This site asks a binder to cover leucine and alanine side chains while also accommodating the arginine, glutamine and glutamate that lie among them. The mostly helical surface belongs to a VapC family toxin from a type II toxin-antitoxin system of Sphaerotilaceae.

Target sequence: MNVLTLDASAAAAWLLPDEASDAADLLYQQVLGQQTRLQAPGLWSWEVGNLLRMAARRGRLSDADCTQAIAQLGRAQVQLEGPPDEARMQTTLTLARQAVLTYYDASYLEQALRTGTGLATKDSALRQAALRAGVPCIPL

Starting minibinder, 93 residues: SIKEIIKITKKALKSAKYMLKNGYDKKAFKKLKEDAKKLKESGNPYATLLYEVVPNGRLDNSDISPEERKLMLEFLIEIIEDLLKEKEEELKQ

Co-folded model of the target and the binder:
């Protein structure tokens, strides 16, 4: 079983028609087929919710599209990690500084590092930080 | 102790810098892993991060390019140097 840590930008490739790609579709099919399992910090659900809200405000999705997008995410069964304890917060802050990332982006990289997974992200800063840390990024 | 952490951190730095200059070396990598494991017992966030990156960062993967290995080693060295700087400043207090 392949396990990947996923950020909100990777989910956007499934939910927003103008961000779709063959690689993102392949990942989604691998997840539905249970060949790949996805994990993320609990933060991910908040970021995806905000992503959908902003897309609706900009006319990229209808309200009905947002409802269907949430259902589509539910089928992926992303396993969410509980909130960090103090020690993990301090490690994540240290990583954010060392890798020149926001705290939110660092939380995705920290989980991938700690659990030994690859990372699914379209964010260029996060991909560069992952490269430096030796975390493989899947194509999206 | 702070002095012991500094000693081990300096050894880790030597191993990482050796590999940056000379390329991947199995003995240096093994020493770096051992030192990172000892350092993580301190609970220090830099030490925890080092321990996450060294065994999981694929530094010993034969498929990575010399350029990618250099980037990884430079990142490790930055972490180790910041740990060392922090502990040397603590010792002065």
């Amino acid at each position: 079983m392949n396990v990947l840590t996923l950020d909100a930008s990777a989910a956007a490739a499934w939910l927003l028609p103008d961000e779709a790609s063959d690689a993102a579709d392949l990942l989604y099919q691998q997840v539905l087929g249970q060949q790949t399992r996805l994990q993320a910090p609990g933060l991910w659900s908040w970021e995806v919710g905000n992503l959908l809200r902003m897309a609706a405000r900009r006319g990229r999705l209808s309200d009905a599209d947002c409802t269907q997008a949430i259902a589509q995410l539910g089928r992926a069964q992303v396993q969410l990690e509980g909130p960090p304890d103090e020690a993990r917060m301090q490690t994540t802050l240290t990583l954010a500084r060392q890798a020149v990332l926001t705290y939110y982006d660092a939380s995705y990289l920290e989980q991938a590092l700690r659990t030994g997974t690859g990372l699914a992200t379209k964010d260029s800063a996060l991909r560069q930080a992952a490269l430096r840390a030796g975390v493989p990024c899947i194509p999206l | 102790s702070i002095k012991e952490i500094i000693k081990i951190t300096k050894k880790a730095l030597k191993s990482a810098k050796y590999m940056l200059k000379n390329g991947y070396d199995k003995k240096a990598f093994k020493k770096l892993k051992e030192d990172a494991k000892k350092l993580k017992e301190s609970g220090n966030p830099y030490a925890t991060l080092l321990y996450e990156v060294v065994p999981n960062g694929r530094l010993d993967n034969s498929d990575i390019s010399p350029e990618e290995r250099k980037l990884m080693l430079e990142f490790l060295i930055e972490i180790i140097e910041d740990l060392l700087k922090e502990k040397e400043e603590e010792l002065k207090q």

All structures and binding outcomes here are computed, not measured. Each variant is made from, and compared with, the best design so far, and mutations are always in the binder.

## Variant 1

Y24F with L71I is flagged as a predicted affinity gain, and both are carried forward. In helix 4, Leu71 rests on target Leu131, whereas Ile71 rests on target Arg132. Loop position 24 makes no lasting contact either way, but neither mutation is tested alone.

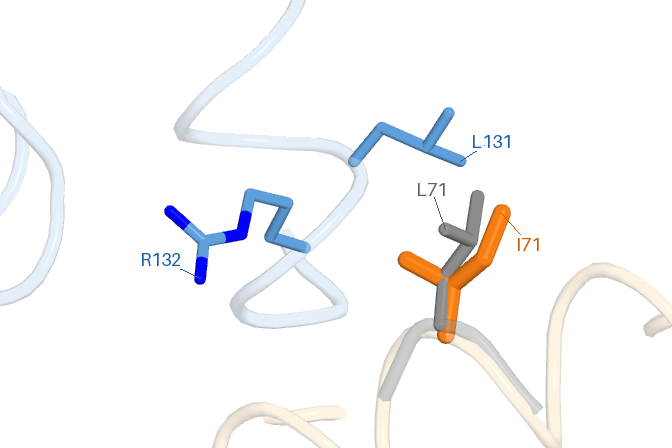
L71I beside target Leu131 and Arg132, with the old side chain gray, the new one orange and target residues blue. Here and below, any dashes link polar atoms that lie close in one sampled model; the description keeps to bonds found in a majority of the models.

## Variant 2

L49R, E52S and E78D together sharply reduce predicted target engagement. Beforehand, Leu49 in helix 3 covers target Thr94 and Leu95, Glu52 sits near target Glu110, and Glu78 forms a salt bridge with target Arg132. The variant cannot be placed reliably, perhaps because Arg49 brings charge into a nonpolar contact.

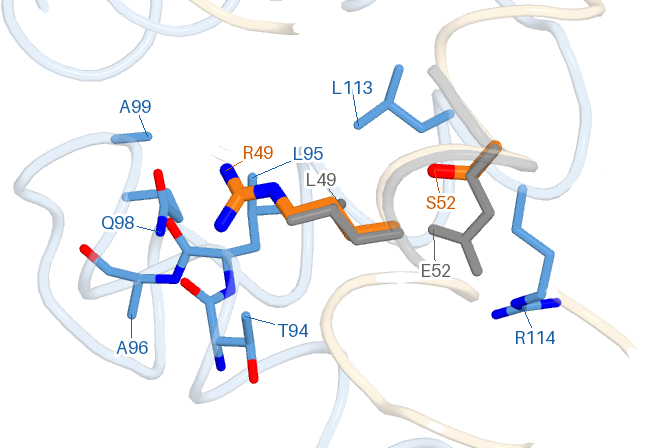
L49R and E52S overlaid on the earlier pose, near target Thr94, Leu95, Leu113 and Arg114.

## Variant 3

The computed binding outcome for F75L is a large loss. Phe75, in helix 4, spans target Gln98, Ala99, Arg132 and Ala133. With leucine no dependable binding mode emerges, suggesting that this patch needs the broad ring.

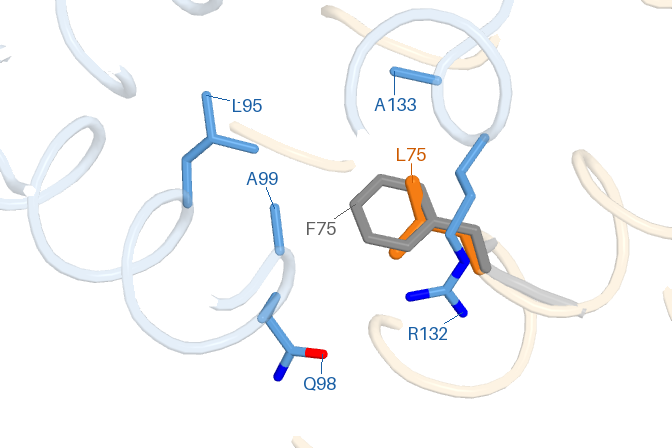
F75L among target Gln98, Ala99, Arg132 and Ala133.

## Variant 4

With E52Y present, the binder's hold is expected to tighten, and the mutation is kept. Tyr52 preserves this helix 3 position's contacts with target Leu113 and Arg114 while removing a negative charge near target Glu110. Relief of that repulsion probably helps.

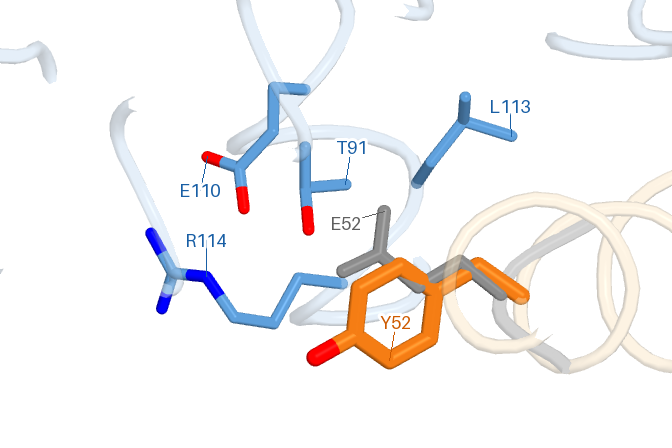
E52Y beside target Glu110, Leu113 and Arg114.

## Variant 5

For E68Q, predicted affinity is essentially flat, so Glu68 stays. Both side chains reach from helix 4 to target Leu131. Glutamine adds a hydrogen bond to that residue's backbone, with no evident benefit.

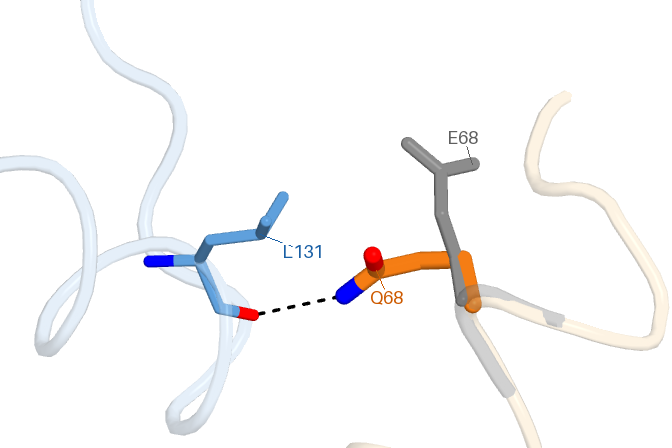
E68Q beside target Leu131.

## Variant 6

L49K, G57R and D82N are flagged for a large predicted affinity loss. Originally Leu49 meets target Leu95 and Gln98, Gly57 grazes target Ala133 and Gly134, and Asp82 hydrogen-bonds to target Gln98. No convincing complex is modelled afterward. Charge at position 49 is again a suspect, though not isolated.

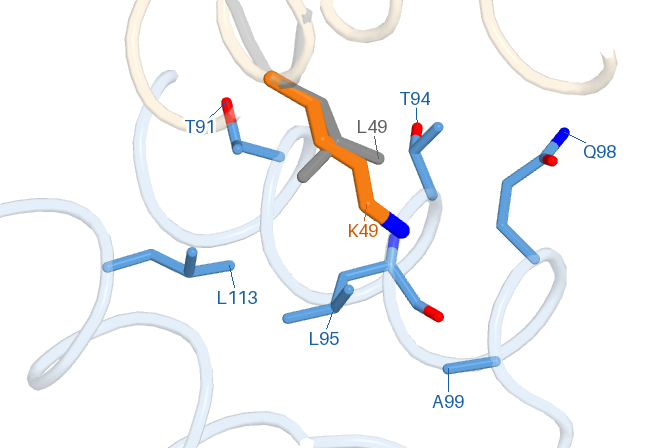
L49K overlaid on the earlier pose, near target Thr94, Leu95 and Gln98.

## Variant 7

Y52I with E68W greatly reduces modelled engagement. Ile52 keeps tyrosine's contact with target Leu113 but loses target Arg114, while Trp68 still meets target Leu131. The shorter, branched isoleucine may lack the necessary reach, although the bulky tryptophan could also contribute.

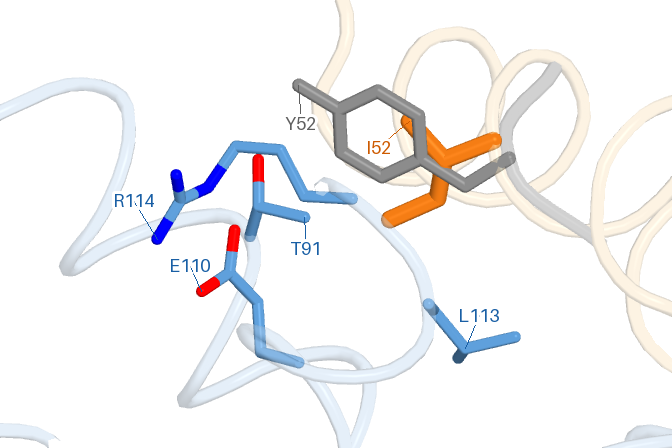
Y52I beside target Glu110, Leu113 and Arg114.

## Variant 8

The predicted outcome for E68D is a wash, and it is not adopted. The shorter acid still touches target Leu131. Like the glutamine result, this suggests that position 68 tolerates conservative changes.

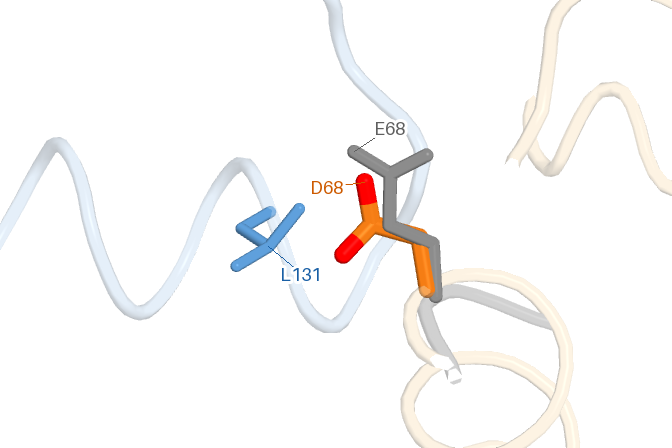
E68D beside target Leu131.

## Variant 9

With L49Y, the binder's hold is expected to loosen greatly. Tyr49 retains target Leu95 but trades target Gln98 for Thr91 and Leu113, and binder Thr48 loses target Thr91. The larger ring may fit only by displacing its neighbors.

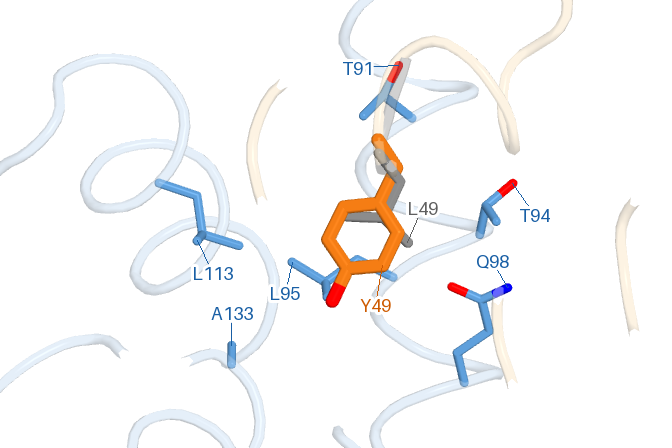
L49Y among target Thr91, Leu95, Gln98 and Leu113.

## Variant 10

For R58Q, E68P and F75H, predicted affinity is far down. Arg58 had rested on target Pro136, Glu68 on target Leu131, and Phe75 on the patch around target Ala99 and Ala133. The variant has no trustworthy placement. Proline may disrupt helix 4, and histidine is more polar than phenylalanine, but the causes cannot be separated.

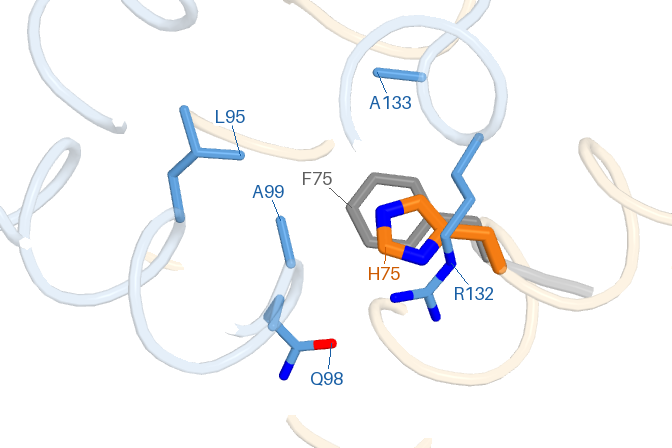
F75H overlaid on the earlier pose, near target Gln98, Ala99, Arg132 and Ala133.

## Variant 11

P45L is flagged for a large loss of computed affinity. Leu45 still touches target Gln90, yet binder Thr48 loses target Thr91 and binder Ile79 loses target Gln98. Proline's constrained backbone may set helix 3 in a way that supports these other contacts.

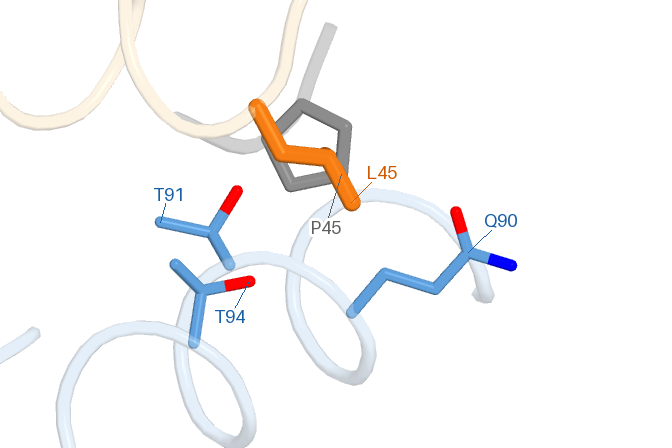
P45L beside target Gln90, Thr91 and Thr94.

## Variant 12

F75D severely reduces predicted engagement. The ring lying across target Gln98, Ala99, Arg132 and Ala133 gives way to a small acid, and the binder's position becomes uncertain. Aspartate probably covers too little surface and is costly to strip of water.

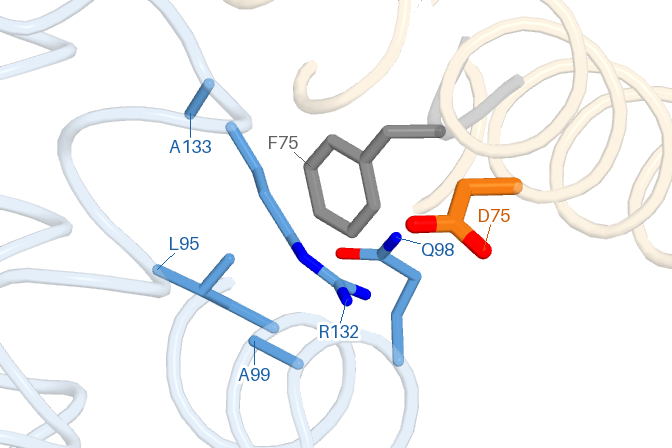
F75D among target Gln98, Ala99, Arg132 and Ala133.

## Variant 13

The modelled outcome for L49A is a large loss. Ala49 gives up target Leu95 and only brushes target Thr91 and Gln98. Binder Tyr52 picks up target Thr91, but binder Asp82 loses its hydrogen bond to target Gln98. Alanine appears too small to fill leucine's place.

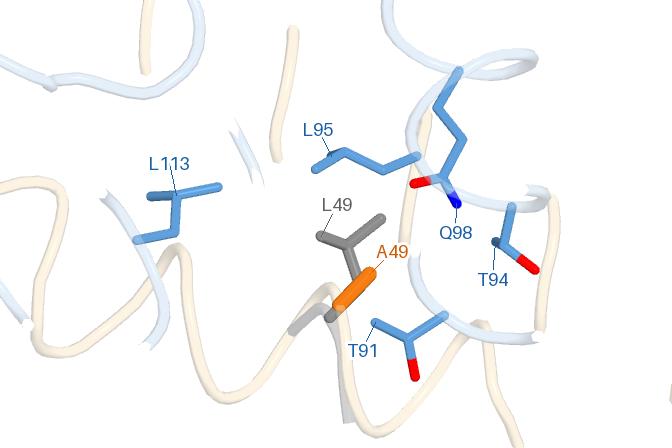
L49A among target Thr91, Leu95 and Gln98.

## Variant 14

With D82S, the hold is predicted to tighten, and serine is carried forward. Ser82, in helix 4, keeps the hydrogen bond to target Gln98, while binder Ile79 loses contact with that residue. The contacts do not explain the gain, though a neutral hydroxyl may be easier to bury than an acid.

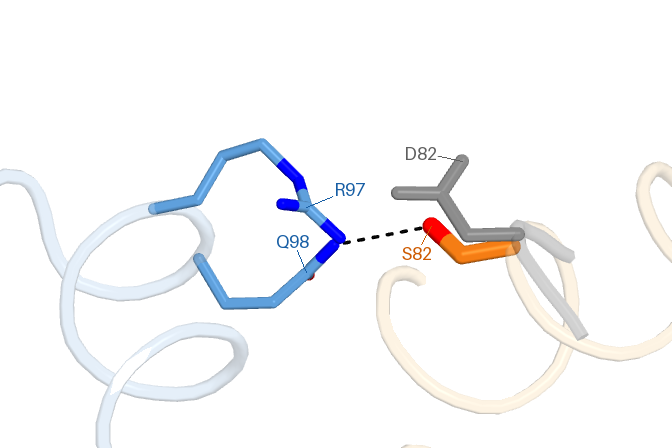
D82S beside target Arg97 and Gln98.

## Variant 15

For N56K, F75N and E78S, computed affinity is steeply down. In the loop, Lys56 hydrogen-bonds to the backbone of target Arg114 instead of Leu113. Asn75 keeps only target Arg132 of the ring's partners, bonding to its backbone, and Ser78 forfeits the salt bridge to it. The new bonds apparently cannot offset these losses.

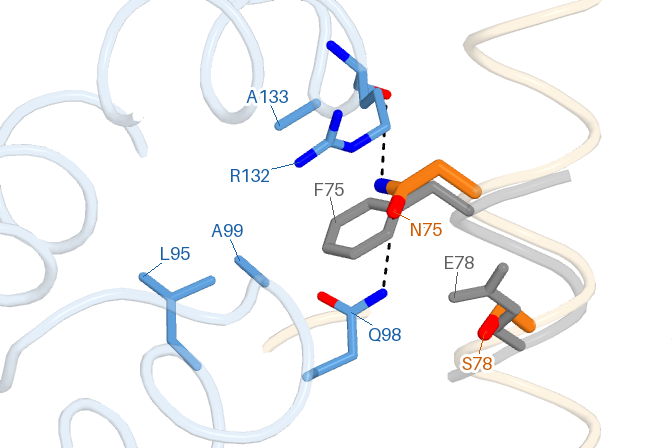
F75N and E78S near target Gln98, Ala99, Arg132 and Ala133.

## Variant 16

Y46L, G57R and I71K are flagged as making little difference to predicted affinity, and none is kept. In helix 3, Leu46 still covers target Thr94 and Gln98 but lacks tyrosine's hydrogen bond to target Arg97. Arg57 finds no stable partner, Lys71 only skims target Arg132, and binder Thr48 loses target Thr91. These positions seem tolerant, unless opposing effects cancel.

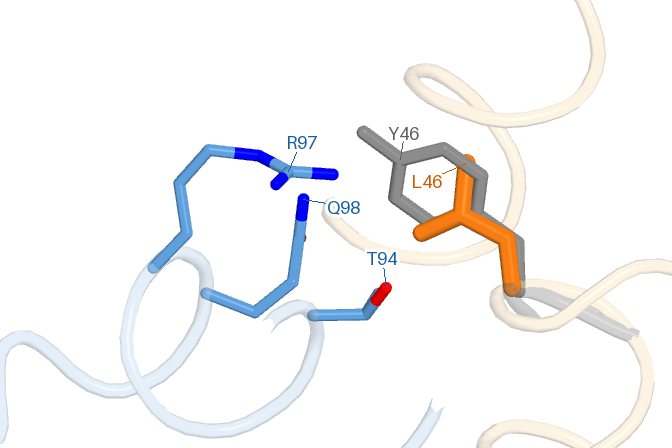
Y46L beside target Thr94, Arg97 and Gln98.

## Variant 17

T9A, V53M and D60G improve predicted engagement, and all are kept. In helix 3, Val53 touches target Leu113, whereas Met53 reaches target Ala133. Binder Tyr52 gains contact with target Thr91 and Glu110, hydrogen-bonding to the latter. Positions 9 and 60 make no lasting contact, so repacking around methionine is a plausible but unproven cause.

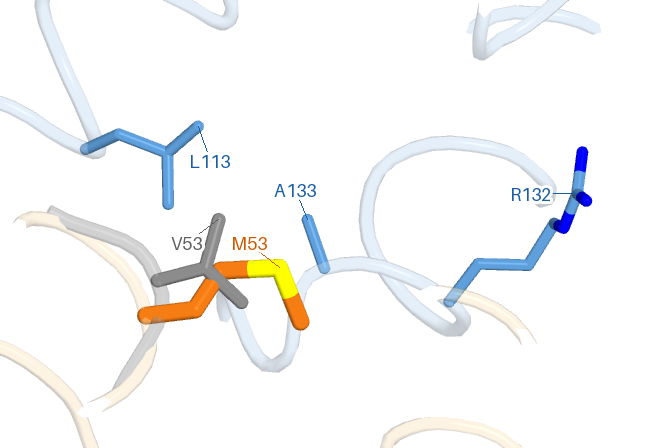
V53M beside target Leu113, Arg132 and Ala133.

## Variant 18

The computed outcome for F75L on this updated design is a loss, so Phe75 stays. Leucine retains target Arg132 and Ala133 but loses target Gln98 and Ala99. It apparently covers just one side of the patch that the ring bridges.

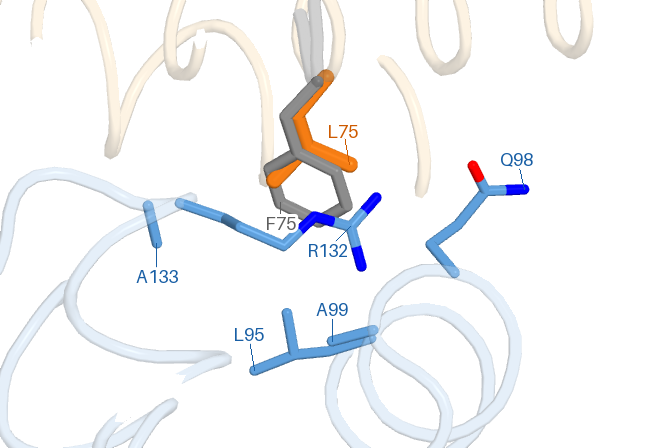
F75L among target Gln98, Ala99, Arg132 and Ala133.

## The resulting design

The best design overall is variant 17, carrying T9A, Y24F, E52Y, V53M, D60G, L71I and D82S. It is predicted to bind far better than the starting design, with a confidently modelled interface.

Final sequence: SIKEIIKIAKKALKSAKYMLKNGFDKKAFKKLKEDAKKLKESGNPYATLLYYMVPNGRLGNSDISPEERKIMLEFLIEIIESLLKEKEEELKQ

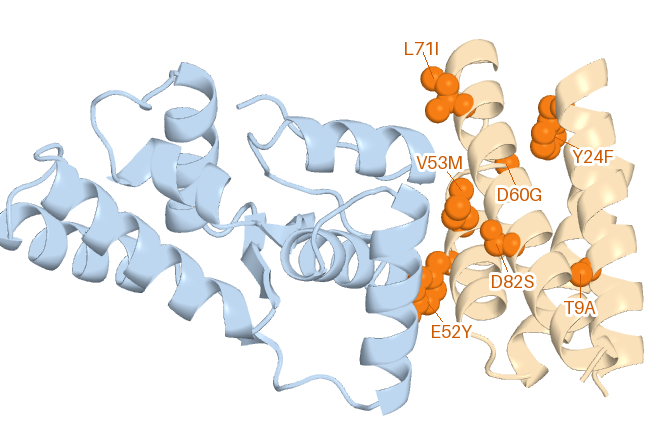
The whole final complex, with the target pale blue, the binder pale orange and side chains that differ from the start as orange spheres.

## What this target wants

The predictions favor an interface carried by binder helices 3 and 4, with closely fitted nonpolar anchors. Leu49 suits the surface around target Leu95, where both alanine and tyrosine fare much worse. Phe75 bridges target Gln98 and Ala99 to Arg132 and Ala133, and no tested replacement matches it. Pro45 is strongly preferred to leucine, possibly for its backbone geometry.

Around these anchors, the predictions favor tyrosine at binder position 52, beside target Glu110, and a small neutral hydrogen-bonding residue at 82, facing target Gln98. Met53, Ile71 and the salt bridge from binder Glu78 to target Arg132 are supported only by combined mutations, while conservative changes at 68 make little difference.

They disfavor an acid at 52, resizing the side chain at 49 and losing the phenyl ring at 75. Positive charge at 49 is probably also best avoided, although it appears only alongside other mutations.